Engineer: The target is a hypersensitive response-inducing protein from sordariomyceta, or possibly one domain of it: MQFSTAIVVLASAMSASAETLFSVSDFTAACIPHSSQCSYNFKVLQPGTGETTGVTCSAQKTSDGTLPAVTDGTCTDSARTWTISKPAAGGLTLTVSQQVSAASSQSGSYTIPASDLTTSQTGASVQQSYTGPTAFDLSD

The starting design is a 64-residue minibinder: DPLRQFVANFLFNIGHQLRKTGDKAKVRKDIEVGISDLRKYFDTSDPRTQAAIALFQAIAKALQ

The two are predicted to dock like this:
Amino acid sequence: MQFSTAIVVLASAMSASAETLFSVSDFTAACIPHSSQCSYNFKVLQPGTGETTGVTCSAQKTSDGTLPAVTDGTCTDSARTWTISKPAAGGLTLTVSQQVSAASSQSGSYTIPASDLTTSQTGASVQQSYTGPTAFDLSD
Amino acid sequence: DPLRQFVANFLFNIGHQLRKTGDKAKVRKDIEVGISDLRKYFDTSDPRTQAAIALFQAIAKALQ
Repeated sequence: MQFSTAIVVLASAMSASAETLFSVSDFTAACIPHSSQCSYNFKVLQPGTGETTGVTCSAQKTSDGTLPAVTDGTCTDSARTWTISKPAAGGLTLTVSQQVSAASSQSGSYTIPASDLTTSQTGASVQQSYTGPTAFDLSD
Repeated sequence: DPLRQFVANFLFNIGHQLRKTGDKAKVRKDIEVGISDLRKYFDTSDPRTQAAIALFQAIAKALQ
């Protein structure tokens, strides 16, 4: 039974489908009005492995009302790590990584376009938030 | 189950790398490291671990 499941996983990984390495869901990112804090929250799973629950990943960072880079992202009860980088063209690039063996690891990325980042004003507070789809795929 | 998770994650990665690169020699080398990890971190007297090693060896042989 267990290794029949492993054979199915290998066959799925060898398919000609899109190169989705991780699936993100429930993605939220916002800087809080009248606060120096911004937060990221999301779930991530690897669909080609038979994973069904996924893991929760989050961070809260001090910033200037704009969504900040994250270099040290972690996930609850998981060795997966993540980063947010800020490409020169605008937007945010989310990368999720995990080590698979002593010799190998996987990383997948998605670039959030600048058009999915909305700047709002609440009184004197100007803050950025993510207003795009809450689910998307990470690839390499 | 840590063993099941390790095997599933490893085989997904190997399949993805083979599809992306076609580099059978590199994938065979990575499988040998996976076998080494199974022997280091899992109970080798357990029939489930023995079956995982045999599976990885069969895949590596099929890629020759």

How does it sit?

Analyst: All structures and binding effects here are computed rather than measured. Helix 1 of the binder makes most of the contact. Its F12 lies against target L21, Q46, G48, T49 and Q106, while its F10 and N13 meet the strands carrying target V100, S101 and Q106. Further along, binder H16 and K20 reach the target's last residue, D140. From helix 2, V33 and D37 meet the target loop at A102 and A103, and I59 in helix 3 touches target L10.

Engineer: Binder P2, at the start of helix 1, has no lasting contact with the target. Explain what P2K does to binding.

Analyst: It is predicted to enhance binding, so K2 enters the parent sequence, the best design so far and the basis for each new variant. The lysine finds no steady partner either, so the contacts don't explain the gain.

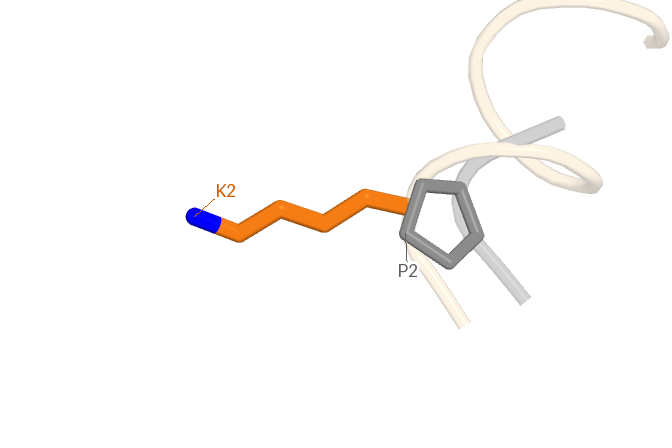
P2K has no target residue near enough to draw; close-ups show the old side chain in gray, the new in orange and target residues in blue. In every panel, a dashed line is a polar contact in that particular model; only those that persist from model to model count as bonds in the text.

Engineer: Binder N9 in helix 1 only grazes target Q46, T49, Q98 and V100. What verdict would you give N9R?

Analyst: Favourable; predicted binding goes up, and R9 is carried forward. The arginine rests against target Q98 and hydrogen-bonds to it, while binder A8 settles onto target T49. The closer fit may outweigh having the positive charge of target R80 nearby.

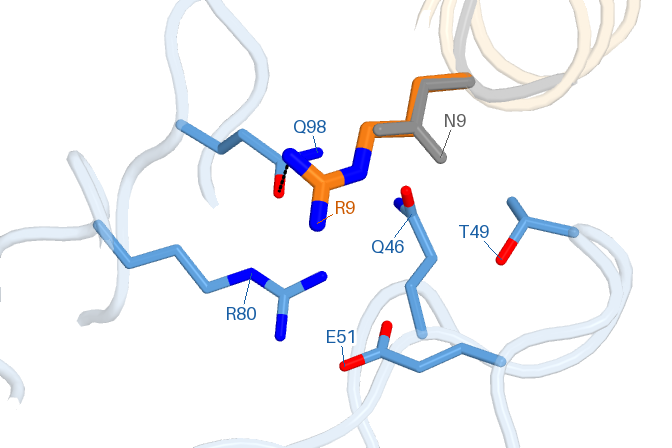
N9R with target Q46, T49, R80 and Q98.

Engineer: Binder F10 in helix 1 leans on target S101. How would you classify F10M?

Analyst: Neutral for predicted affinity, so F10 stays. Methionine touches target V100 instead, and one nonpolar side chain probably serves about as well as the other.

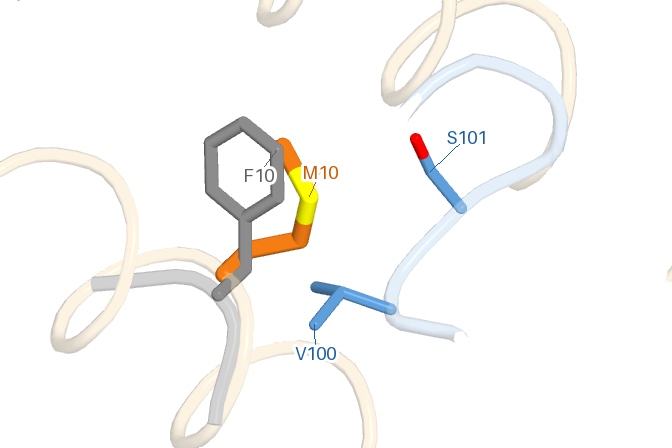
F10M with target V100 and S101.

Engineer: Binder D37 in helix 2 hydrogen-bonds to the backbone of target A102. Hypothetically, would D37R make binding worse or better?

Analyst: Far worse in the prediction, and D37 is retained. The variant cannot be placed reliably on the target, so its contacts are unknown. Aspartate can accept a hydrogen bond from a backbone amide, a job that the long, positive arginine probably cannot take over.

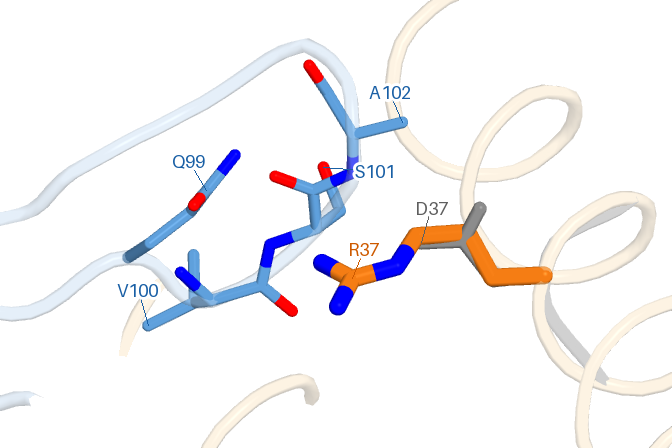
D37R with target Q99, V100, S101 and A102.

Engineer: Binder R19 in helix 1 forms a salt bridge with target E19. Summarise the consequence of R19L.

Analyst: Essentially unaltered binding, as modelled, so R19 stays. The binder shifts, putting the leucine against target M14 and A18. Binder L11 picks up target V9, and binder F12 gains target A16 and S17. Meanwhile, the hydrogen bonds from binder N13 to target Q106 and binder H16 to target E19 disappear. New packing may roughly repay the lost polar contacts.

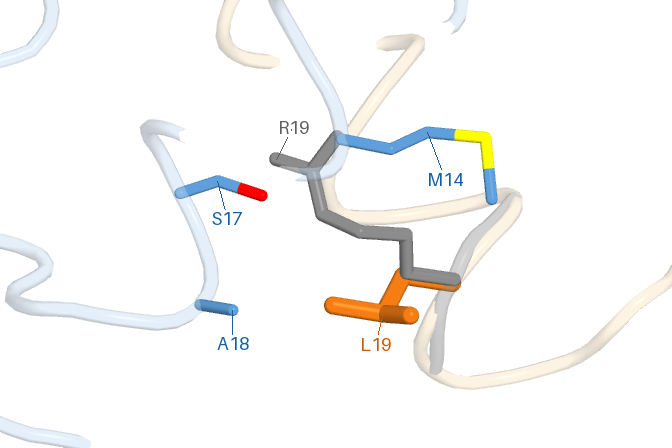
R19L with target M14, S17 and A18.

Engineer: Binder R9 hydrogen-bonds to target Q98 and sits near target R80. What does R9Q do to binding?

Analyst: It leaves predicted binding about unchanged, and the parent sequence keeps R9. Glutamine only skims target Q46, T49, R80, Q98 and V100. Relief from charge repulsion may offset the loss of the hydrogen bond.

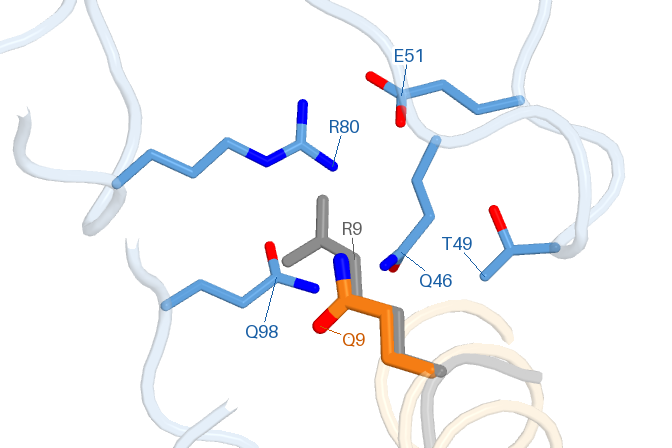
R9Q with target Q46, T49, R80 and Q98.

Engineer: What is your verdict on R9H, replacing that same arginine against target Q98?

Analyst: Strongly unfavourable; computed binding drops a long way, so R9 remains. Histidine presses against target T49 and Q98 without the hydrogen bond. Glutamine lacks that bond too and is tolerated, so its loss alone is no explanation. The rigid ring may fit poorly, but the contacts don't settle it.

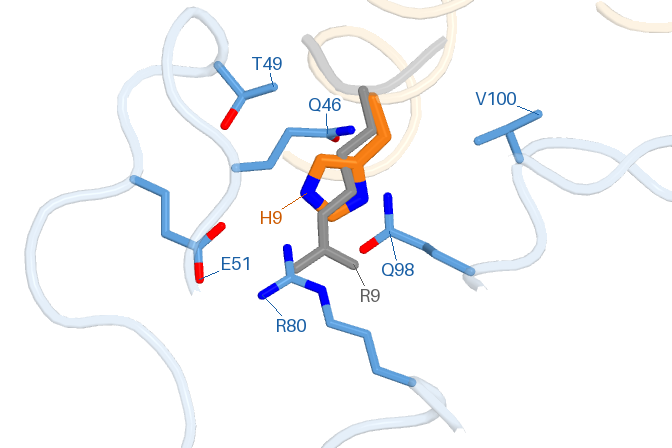
R9H with target T49, R80, Q98 and V100.

Engineer: Binder N13 in helix 1 touches target V100 and Q106, with a hydrogen bond to Q106. How would you classify N13F?

Analyst: Affinity-enhancing, by prediction, and F13 joins the parent sequence. Phenylalanine gives up the hydrogen bond but lies across target V100, S104 and Q106. Its broad, flat ring probably covers this strand surface better than a small amide does.

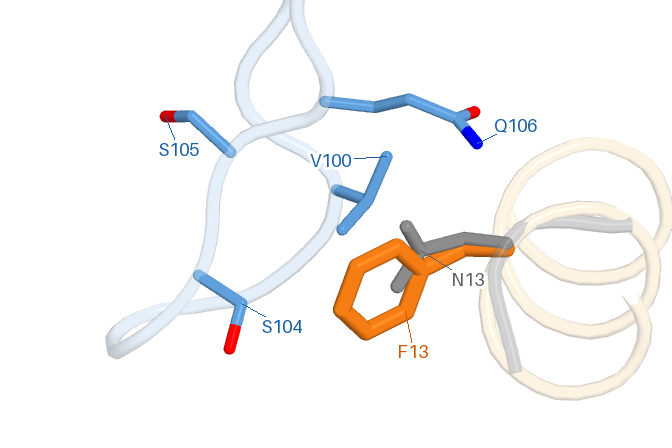
N13F with target V100, S104, S105 and Q106.

Engineer: Binder H16 in helix 1 nestles among target E19, L21 and D140, hydrogen-bonding to both acids. Would H16N bind worse or better?

Analyst: Worse, the prediction says, so H16 stays. Asparagine makes only glancing contact with target A13, A18, L21 and Q106. Binder R19 loses its salt bridge and binder A8 leaves target T49, while binder F12 gains target V9 and A13, and binder L18 meets target M14. Asparagine may be too short to bridge the acids and hold the helix in place.

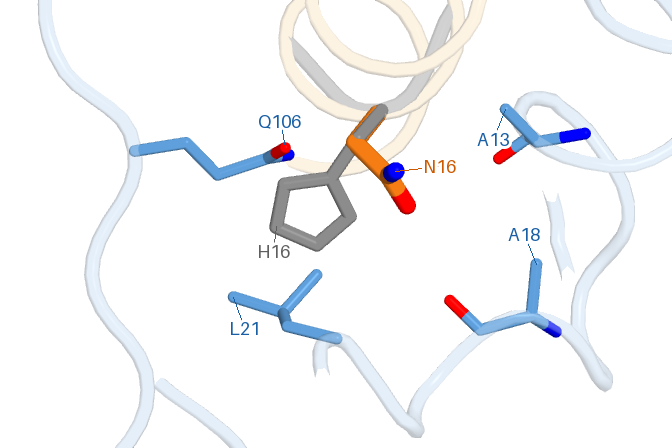
H16N with target A13, A18, L21 and Q106.

Engineer: Binder K20 in helix 1 makes a salt bridge with target D140 and a hydrogen bond to its backbone. Summarise the effect of K20I.

Analyst: Little change in expected binding, and K20 is kept. Isoleucine hardly reaches target D140. The lysine's interactions may be worth little overall, as is common where water competes for charged groups.

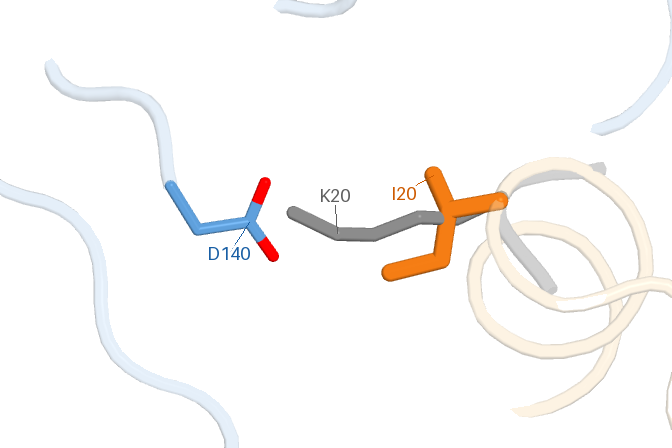
K20I with target D140.

Engineer: Binder V33 in helix 2 rests on target A103. Explain what V33D does.

Analyst: It leaves modelled binding much as it is, so V33 stays. Aspartate still touches target A103. Binder F10 gains target V100, while binder D37 loses its packing against target A102. This contact at the loop does not appear to need a hydrophobic side chain.

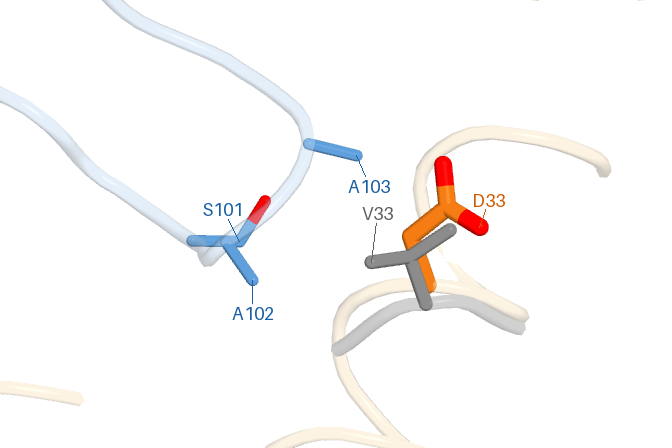
V33D with target S101, A102 and A103.

Engineer: Binder F13 covers target V100, S104 and Q106. What verdict does F13W get?

Analyst: Unfavourable; predicted binding goes down, and F13 remains. Tryptophan keeps those partners and adds a hydrogen bond to the backbone of target S105. Binder F10 and V33 gain target V100 and A102, respectively. However, binder R9 loses its hydrogen bond to target Q98, and binder F12 and D37 lose packing against target Q46 and A102. The larger ring seems to fit at its neighbours' expense.

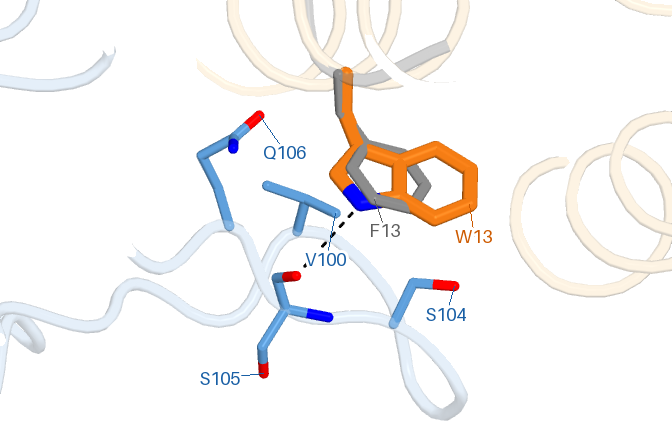
F13W with target V100, S104, S105 and Q106.

Engineer: Binder F6 in helix 1 just brushes target V100. Is F6Y affinity-enhancing, affinity-reducing or neutral?

Analyst: Neutral, as computed, so F6 stays. Tyrosine has only faint contact with target V100 and S101, probably too little for the added hydroxyl to matter.

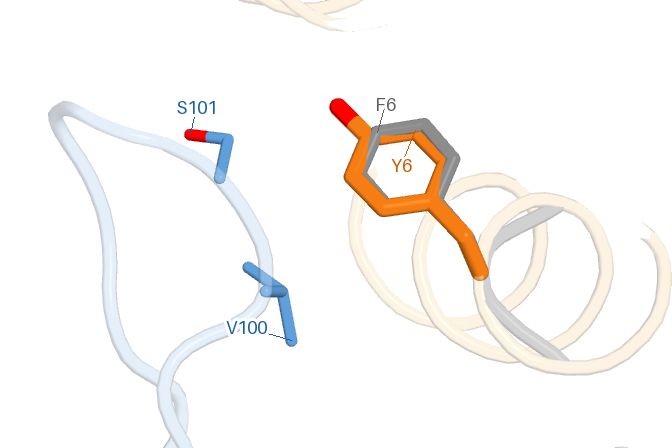
F6Y with target V100 and S101.

Engineer: Back at binder V33, against target A103, would V33I make binding worse or better?

Analyst: Neither, in the prediction, and the parent sequence keeps valine. Isoleucine meets the same alanine, and its extra carbon apparently finds nothing useful to cover.

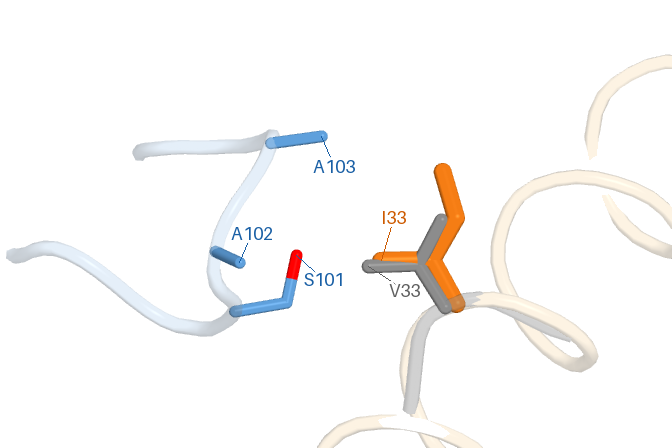
V33I with target S101, A102 and A103.

Engineer: Binder A8 in helix 1 sits against target T49. What is the consequence of A8S?

Analyst: Practically unaltered predicted binding, so A8 stays. Serine touches target T49 more lightly, and binder F12 gains contact with target E19. Either the alanine's contact contributes little or the changes balance.

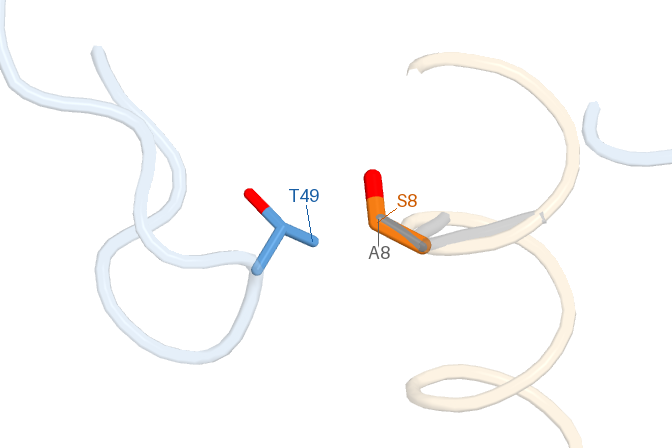
A8S with target T49.

Engineer: Binder Y41 in helix 2 has no persistent partner on the target. What does Y41N do?

Analyst: It is expected to leave binding about the same, and the mutation is not carried forward. Asparagine finds no partner either, although binder F12 picks up target E19. That is consistent with a position outside the interface.

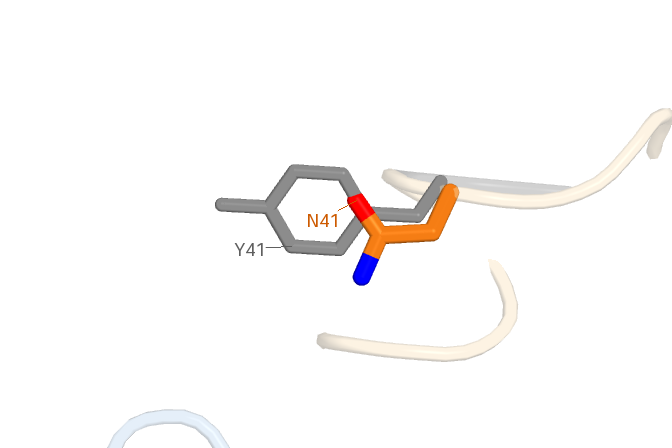
Y41N, with no target residue near enough to draw.

Engineer: Binder H16 hydrogen-bonds to target E19 and D140 and touches target L21. What verdict would you give H16L?

Analyst: Very unfavourable; modelled binding falls sharply, and H16 is retained. Leucine lies against target A13 instead. Binder F12 trades target L21 and Q106 for V9 and A13, and binder A8 loses target T49. Leucine's side chain cannot hydrogen-bond, so together with H16N this suggests that the site needs both the polarity and the reach of histidine.

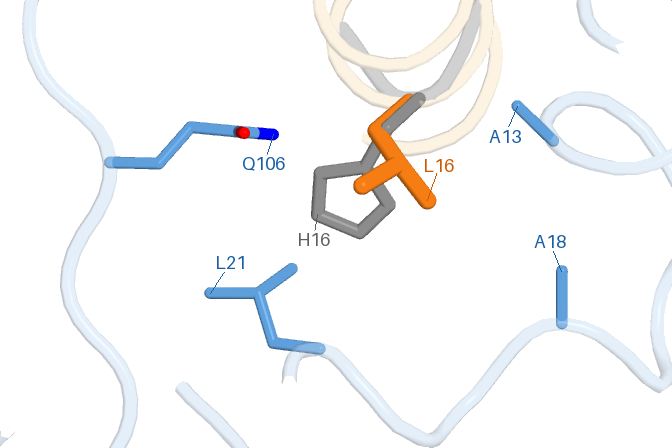
H16L with target A13, A18, L21 and Q106.

Engineer: Classify F13D, which replaces the binder's ring over target V100, S104 and Q106.

Analyst: Affinity-reducing, by prediction, so F13 stays. Aspartate touches target V100 and Q106 and hydrogen-bonds to S104 and Q106. Packing against target A102 passes from binder D37 to binder V33. As with asparagine, hydrogen bonds from a small side chain seem a poor substitute for the ring, and partly burying a charge may add a cost.

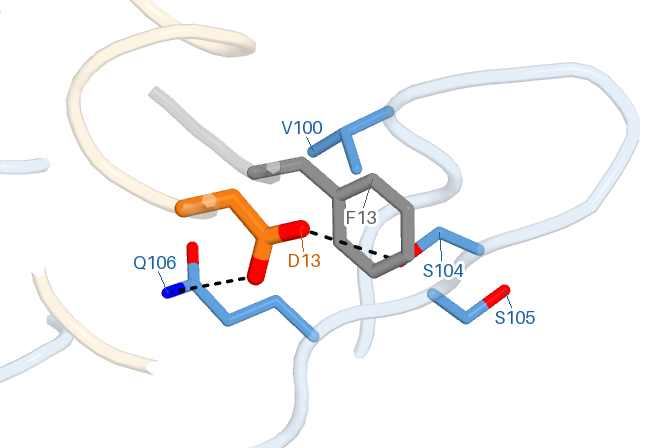
F13D with target V100, S104, S105 and Q106.

Engineer: With binder F13 on that same patch, would F13Y be worse or better?

Analyst: Neither better nor worse in computed binding, and F13 remains. Tyrosine keeps target V100, S104 and Q106, and both it and binder D30 hydrogen-bond to target S104. Binder F10 gains target V100, and packing against target A102 again passes from binder D37 to V33. A ring of this size seems to be what counts, with no net return from the added bonds.

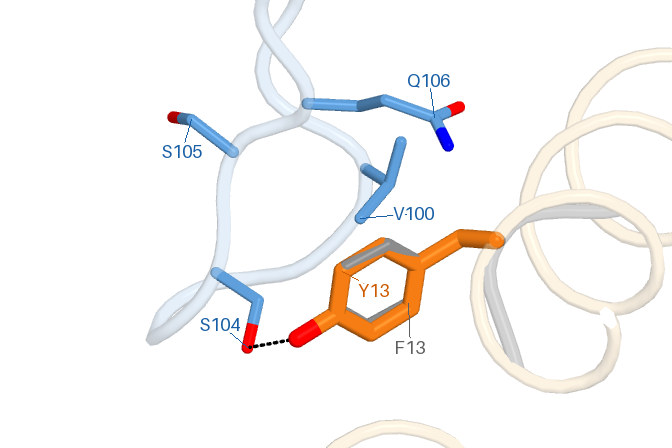
F13Y with target V100, S104, S105 and Q106.

Engineer: Which design comes out best overall?

Analyst: The one carrying P2K, N9R and N13F: DKLRQFVARFLFFIGHQLRKTGDKAKVRKDIEVGISDLRKYFDTSDPRTQAAIALFQAIAKALQ

It is predicted to bind far better than the starting design, and its interface is modelled with confidence.

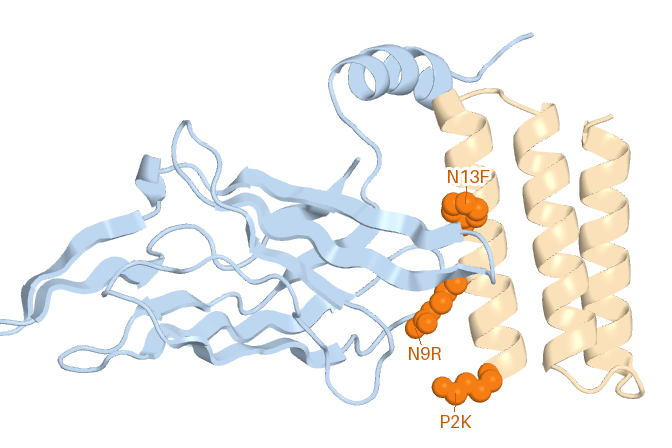
The whole final complex, with the target in pale blue, the binder in pale orange and the side chains changed by P2K, N9R and N13F as orange spheres.

Engineer: What does this target want from a binder?

Analyst: The predictions favour an interface carried by helix 1, with phenylalanine or tyrosine at binder position 13 over target V100, S104 and Q106, and histidine at 16 between target E19 and D140. Binder position 9 does best with arginine or glutamine near target Q98, and helix 2 contributes D37 against the backbone of target A102. Binder F12 makes broad contact around target L21 and T49, though no variant tests it, and K2 helps for reasons the contacts don't reveal.

The substitutions tried at binder positions 6, 8, 10, 19, 20, 33 and 41 make little predicted difference, even where a salt bridge is lost. The predictions weigh most heavily against histidine at 9, leucine at 16 and arginine at 37. They also disfavour asparagine at 16, and either a small polar residue or the bulkier tryptophan at 13, where a ring of the right size appears to matter more than extra hydrogen bonds.